# Mutating a minibinder against RimO

The target was the MTTase N-terminal domain of the ribosomal protein uS12 methylthiotransferase RimO from Frankia alni.

Target sequence: RRVALVTLGCSRNEVDSEELAGRLAAQGWELVADAADADAVLVNTCGFVDAAKKDSIDALLAADDLRAGDGEPAGAGPRAVVAVGCLAERYGNELAASLPEADAVLGFDAYPSIGEHLDAVLG

Starting binder sequence: SSKDEEFYNFVVEQVRKQMAHRGPSPEEQKIVEETLRVFRELFAEYVREGLTPEELAERLGARLSGLAGSKIYRKAYRTIKRLMLLHPVIYP

Backbone model:
Amino acid sequence: RRVALVTLGCSRNEVDSEELAGRLAAQGWELVADAADADAVLVNTCGFVDAAKKDSIDALLAADDLRAGDGEPAGAGPRAVVAVGCLAERYGNELAASLPEADAVLGFDAYPSIGEHLDAVLG
Amino acid sequence: SSKDEEFYNFVVEQVRKQMAHRGPSPEEQKIVEETLRVFRELFAEYVREGLTPEELAERLGARLSGLAGSKIYRKAYRTIKRLMLLHPVIYP
């Protein structure tokens, strides 16, 4: 299964994305650079300043726009969009309620088993 | 007011990007522009009167109820409503 990791915000998120990438690879996921080629898109959100929150929401909506539509052939885009990162951690309940475009909103507690969480979302 | 304008512009930008991605017909584009025109008026009321995001969405749906059969209207409405619900997350 293929995952695209989209990293928002500052260098702090870059460190977390490196950890997530390592865990995903160890858990059998293929990391791909192009979200259109992935089965799942993992957006590492940033909630530190207003602009970063808007960028994170924009990235989640952009990932959903790539989503394979009903009746489209297999491989037409990702089937899951998942939010992680500090926006997801701080505002998980509000974000999940307001953006059903995100199939899951996961806190930092999910990082050790991130691949299992992505498998569950893909079903 | 500049943060309100920034948020308003963010919502409009997202609606336009999502609709442009779909390749709307000229008729569908008119529906999007009418929806955005009413949204602009309601956003001014939202700021001025202290409406909730839910109240803005209810008024938008009521004013544009004649468009409820249009798929592109329903998508634009959904985008506006969902992003308005995130206003307190962005500007707590």

Every structure and binding outcome here was predicted by computer rather than measured, with designs compared by a model's interface score.

## The binder's first helix

The first mutant changed binder glutamine 14 to leucine, histidine 21 to tyrosine and leucine 85 to histidine. It was inferior by the score to the starting sequence, which remained the working design. Neither could be placed reliably on the target, so contacts offered no explanation.

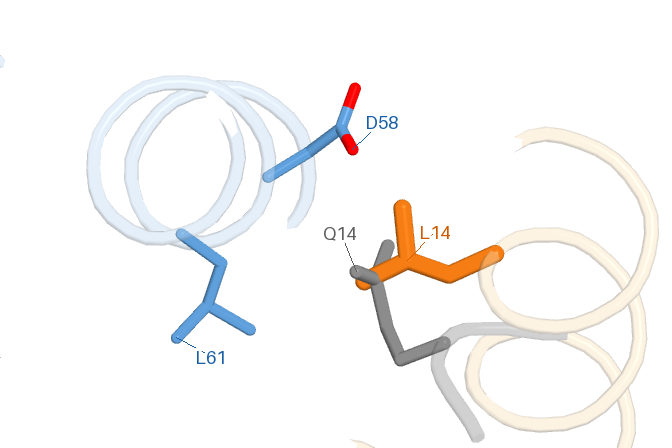
Binder glutamine 14 to leucine beside target Asp58 and Leu61, with the old side chain gray, the new one orange and target residues blue. The close-ups each come from a single predicted structure, whose polar contacts are dashed; the text follows the consensus of the predictions, so the two can differ.

Changing binder glutamine 18 to tyrosine also gave an inferior score. With an aromatic ring at this first-helix position, the model still found no convincing placement, and the mutation was dropped.

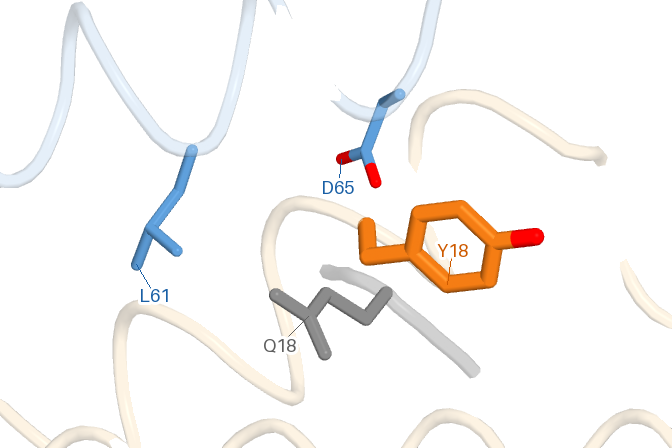
Binder glutamine 18 to tyrosine, with target Leu61 and Asp65.

The next mutant combined binder phenylalanine 10 to glutamine, glutamine 18 to lysine and leucine 85 to tyrosine. It scored as inferior to the working design and was set aside. Its placement was uncertain too, and no single mutation could be blamed.

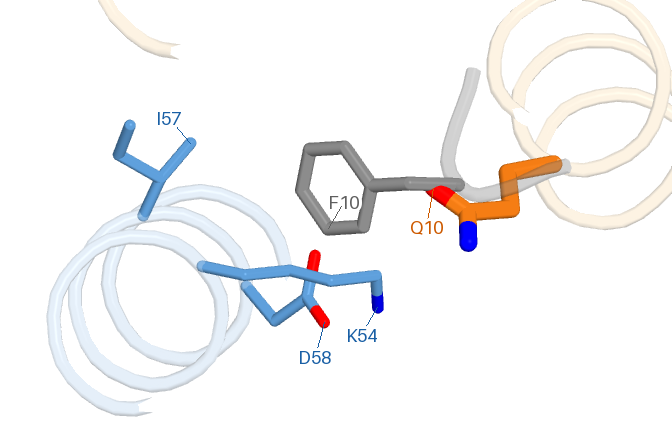
Binder phenylalanine 10 to glutamine, with target Lys54, Ile57 and Asp58.

Binder glutamine 14 to arginine, histidine 21 to tyrosine and isoleucine 90 to glutamine were tried together, and the score was again inferior. There were no dependable contacts to interpret, and the starting sequence stayed.

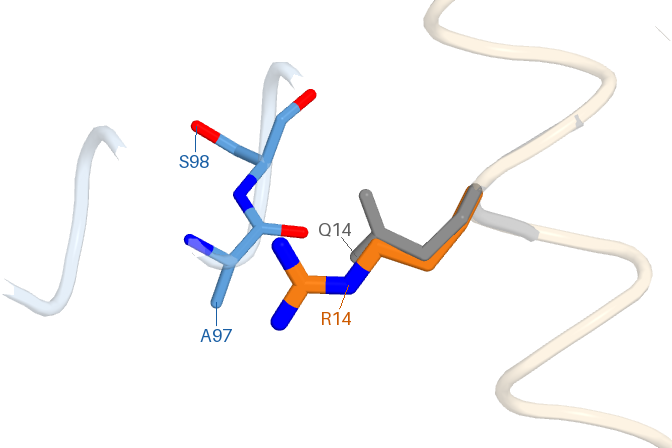
Binder glutamine 14 to arginine, with the old binder laid onto the new pose and target Ala97 and Ser98 drawn.

Changing binder glutamine 18 to arginine gave a mutant far superior by the score, and it became the working design. The binder now had a well-defined placement, in which its Arg18 formed salt bridges with target Asp58 and Asp65 and lay against Leu61 and Asp65. Arginine ends in a broad, positively charged group that can engage several carboxylates, while its hydrocarbon stem can cover a leucine. That combination probably suited this patch better than neutral glutamine or tyrosine. Lysine shares the charge but had been tried only alongside other mutations.

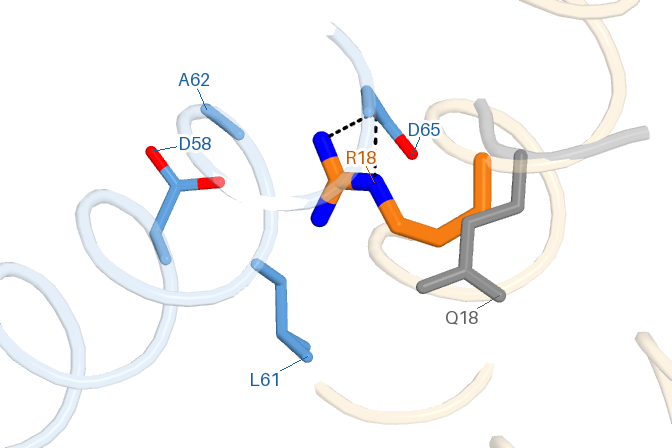
Binder glutamine 18 to arginine, with target Asp58, Leu61, Ala62 and Asp65.

## The first and fourth helices and the tail

A mutant carrying binder glutamine 14 to arginine, arginine 18 to leucine and valine 89 to tyrosine was far inferior by the score and was discarded. The reliable placement vanished. In the working design, binder Gln14 had hydrogen-bonded to target Asp58, while binder Val89 had rested against target Tyr91 and Glu94 and made a backbone hydrogen bond to Lys53. Losing the binder's Arg18 salt bridges was a plausible cause, though any of the mutations could have contributed.

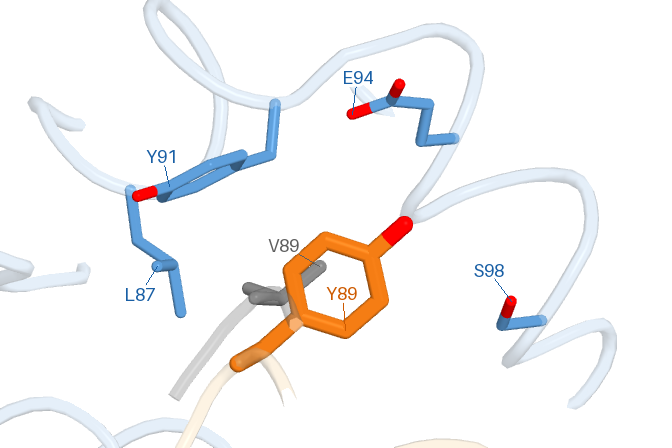
Binder valine 89 to tyrosine, with target Leu87, Tyr91, Glu94 and Ser98.

In the binder's tail, tyrosine 91 to histidine proved inferior by the score. The tyrosine had lain against target Asp50 and hydrogen-bonded to Lys54, whereas histidine touched and hydrogen-bonded to both. Among several shifts elsewhere, binder Leu86 traded target Ile57 for Glu94, and binder Ile90 lost a backbone hydrogen bond to target Lys53. Such losses may have outweighed the local gain. Tyrosine was retained.

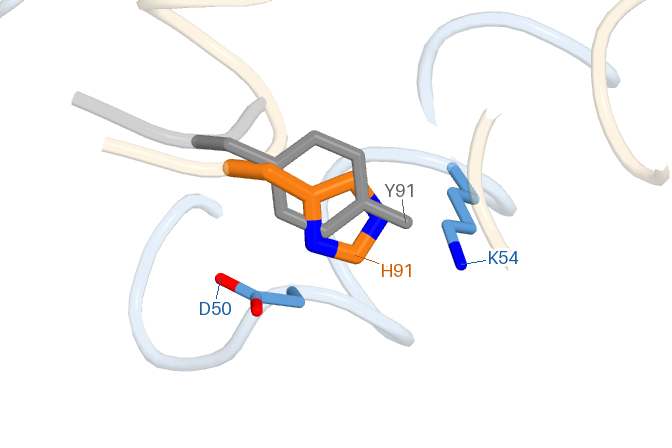
Binder tyrosine 91 to histidine, with target Asp50 and Lys54.

Together, binder glutamine 14 to arginine, glycine 61 to alanine and arginine 82 to asparagine left the score essentially unchanged and were not adopted. Binder Arg14 replaced a hydrogen bond to target Asp58 with a salt bridge, while binder Arg18 left that aspartate and reached target Asp64 and Glu101. Binder position 82 exchanged target Pro100 and Glu101 for Ser98, and binder position 61 made no lasting contact in either form. Gains and losses may have cancelled.

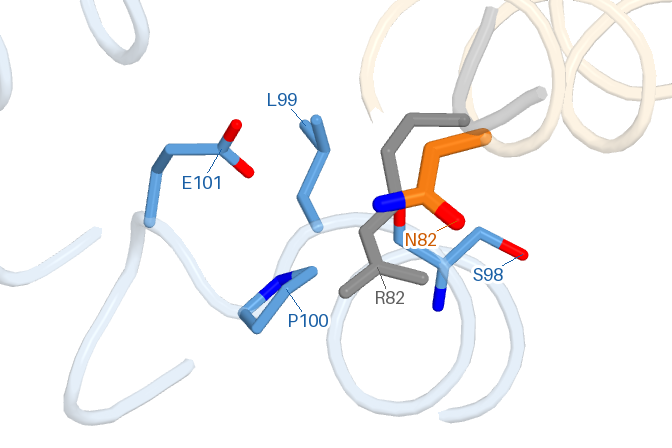
Binder arginine 82 to asparagine in the combined mutant, with target Ser98, Leu99, Pro100 and Glu101.

On its own, binder arginine 82 to asparagine was slightly superior by the score and entered the working design. The arginine, on the fourth helix, had touched target Pro100 and formed a salt bridge with Glu101. The shorter asparagine sat against target Ser98, and binder Gln14 gained contact with target Leu61. Salt bridges open to water often contribute little, which may be why this one was dispensable.

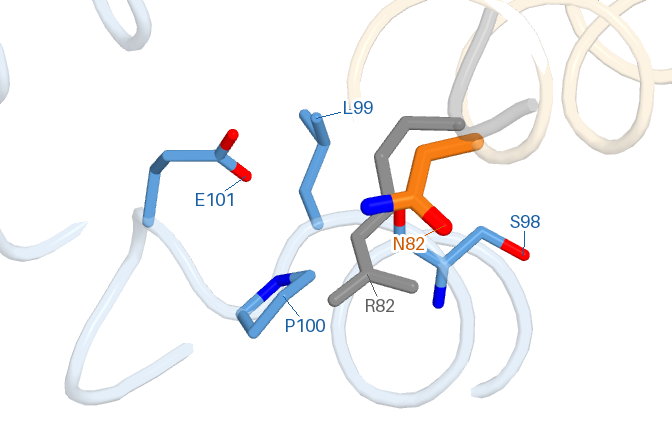
Binder arginine 82 to asparagine alone, with target Ser98, Leu99, Pro100 and Glu101.

Mutating binder arginine 18 to phenylalanine produced a far inferior score, so arginine stayed. In the current working design, it had formed salt bridges with target Asp64, Asp65 and Glu101 and covered Leu61. Phenylalanine only grazed Asp65, and binder His21 lost its hydrogen bond to that target residue's backbone. As with tyrosine earlier, bulk without positive charge seemed a poor match for this acidic patch.

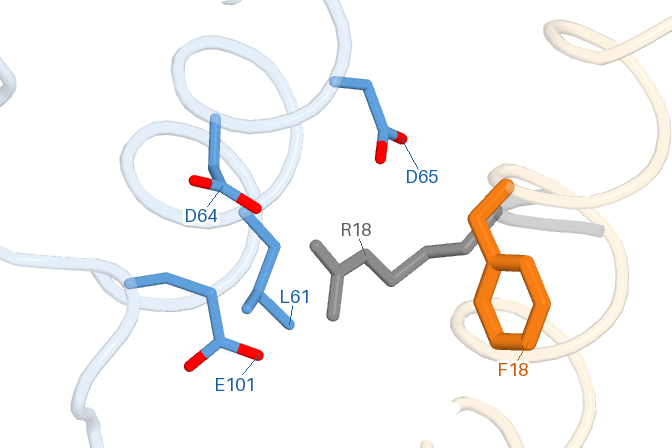
Binder arginine 18 to phenylalanine, with target Leu61, Asp64, Asp65 and Glu101.

Next came binder valine 12 to alanine, threonine 79 to methionine and leucine 85 to glutamine. By the score this mutant was slightly superior, and all three mutations were carried forward. Binder position 12 had no consistent target contact before or after, binder Met79 newly brushed target Glu101, and binder position 85 skimmed target Ser98 in both forms. Binder Arg18 gained contact with target Ala62, but these small differences neither explained the gain clearly nor singled out a mutation.

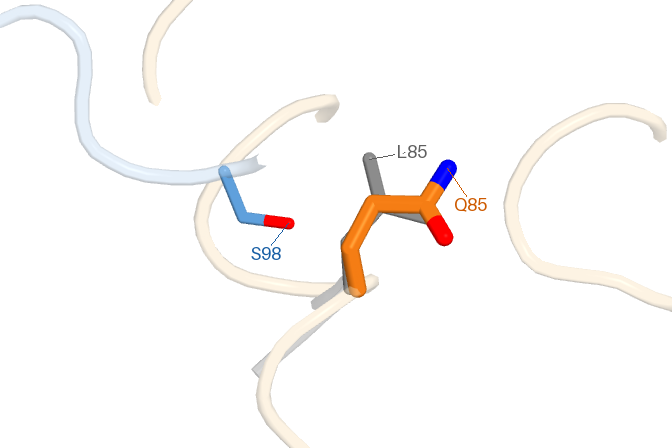
Binder leucine 85 to glutamine, with target Ser98.

## Around target Asp58 and Asp65, and the periphery

Binder lysine 17 to arginine, histidine 21 to arginine and proline 92 to tyrosine were jointly inferior by the score and were not kept. Binder Arg17 preserved the salt bridge to target Asp58, and binder Arg21 added one to target Asp65 while keeping histidine's contacts there. Binder Tyr92 made a backbone hydrogen bond to target Tyr91, which proline had scarcely reached. However, binder Leu86 lost target Ile57, as it had in the earlier tail mutant, suggesting that extra polar contacts did not make up for this hydrophobic one.

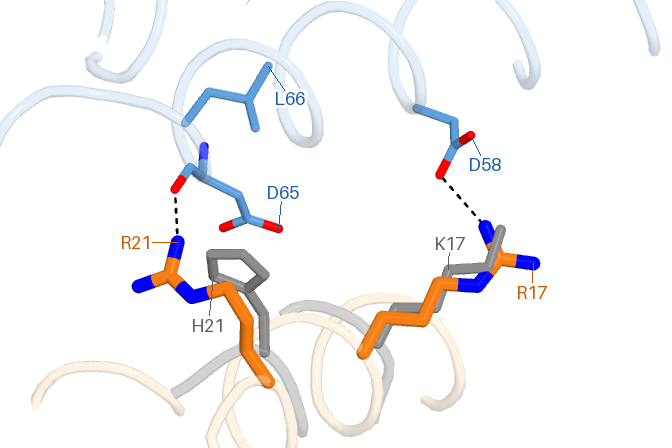
Binder histidine 21 to arginine and lysine 17 to arginine, with target Asp58, Asp65 and Leu66.

Tested alone, binder glutamine 14 to arginine scored as far inferior and was rejected. Glutamine had hydrogen-bonded to target Asp58 and touched Leu61. Arginine kept the leucine contact and formed a salt bridge with Asp58, but binder Lys17 and Arg18 both lost theirs. Binder Arg18 also left target Leu61 for Asp64 and Glu101. Crowding of positive charges was a possible cause, though its cost apparently depended on context, since an earlier combination containing this mutation had scored level. That mutant had not lost the binder's Lys17 bridge or its Arg18 contact with target Leu61.

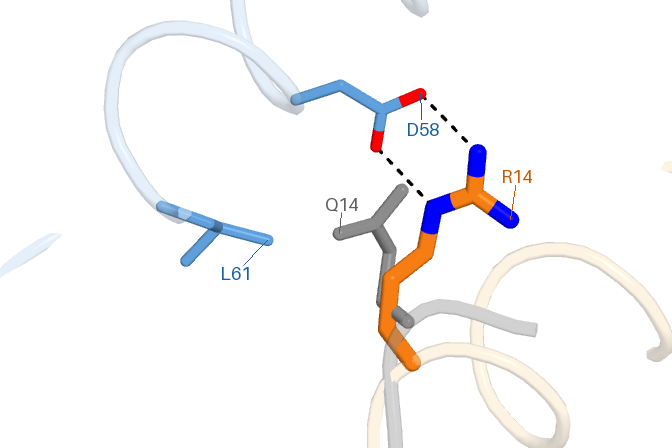
Binder glutamine 14 to arginine, with target Asp58 and Leu61.

With binder histidine 21 to arginine alone, the score was comparable to the working design's, and histidine stayed. Arginine kept the hydrogen bond to the backbone of target Asp65, added one to that of Arg67 and formed a salt bridge with Glu72. These additions brought no evident benefit, perhaps because close packing against target Asp65 and Asp58 was reduced. The result suggested that the earlier triple mutant had suffered from binder Arg17, Tyr92 or the combination.

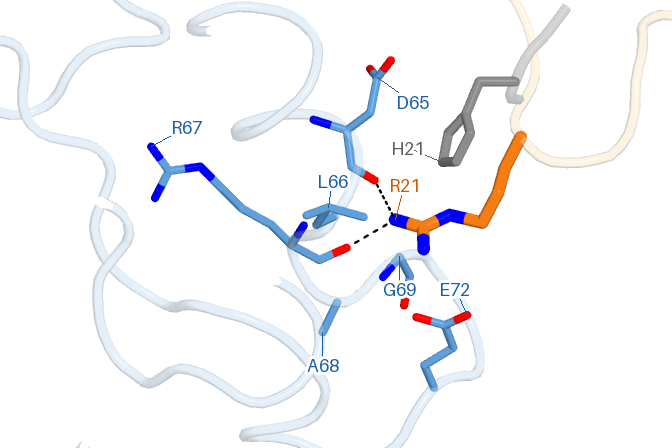
Binder histidine 21 to arginine, with target Asp65, Leu66, Arg67, Ala68, Gly69 and Glu72.

Binder aspartate 4 to tyrosine, proline 24 to valine and leucine 56 to phenylalanine gave a roughly equivalent score, leaving the working design as it was. None of these positions steadily touched the target before or after, which probably accounted for the lack of effect despite small shifts elsewhere.

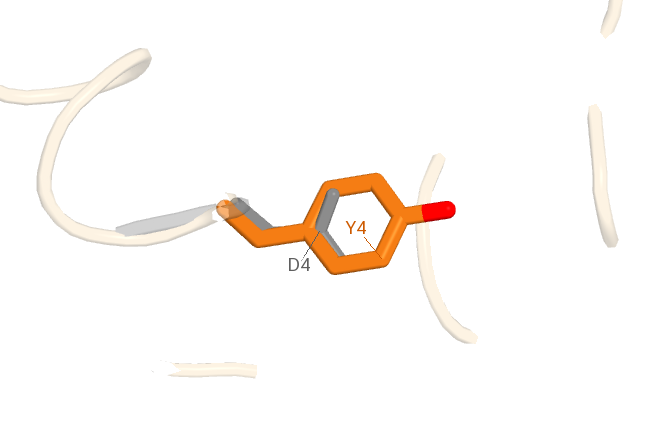
Binder aspartate 4 to tyrosine, with no target residue near enough to draw.

## The whole interface

The best design carried valine 12 to alanine, glutamine 18 to arginine, threonine 79 to methionine, arginine 82 to asparagine and leucine 85 to glutamine. It was far superior to the start by the score, and its interface was confidently predicted.

Final binder sequence: SSKDEEFYNFVAEQVRKRMAHRGPSPEEQKIVEETLRVFRELFAEYVREGLTPEELAERLGARLSGLAGSKIYRKAYRMIKNLMQLHPVIYP

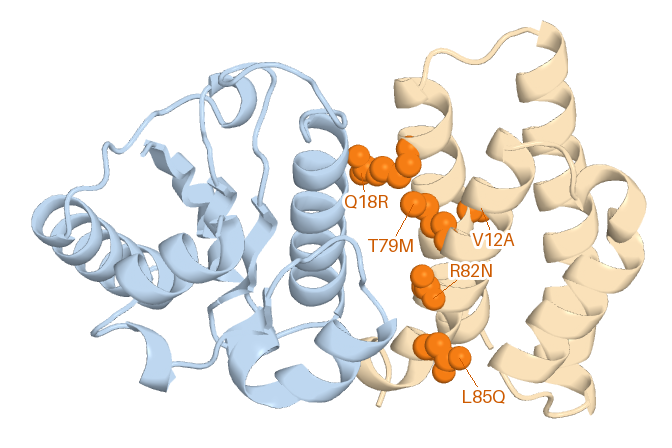
The final complex, with the target pale blue, the binder pale orange and side chains that differ from the start as orange spheres.

Above all, the predictions favored arginine at binder position 18, where it covered target Leu61 and paired with Asp65 and nearby carboxylates. Around it, they favored a neutral Gln14 in the binder, sharing target Asp58 with binder Lys17. At binder position 21, either histidine or arginine could hydrogen-bond to the backbone of target Asp65.

Hydrophobic side chains carried much of the remaining modelled interface, although none of the following was mutated alone. Binder Phe10 and Ile90 met target Lys54 and Ile57, binder Leu83 met target Leu61, and binder Val89 met target Tyr91 and Glu94. Binder Leu86 nestled among target Ile57, Leu95, Ser98 and Leu99.

Elsewhere on the binder, the predictions preferred tyrosine to histidine at position 91 and, slightly, asparagine to arginine at 82. They argued against uncharged residues at 18, a competing arginine at 14, and new polar contacts that came at the expense of binder Leu86's contact with target Ile57.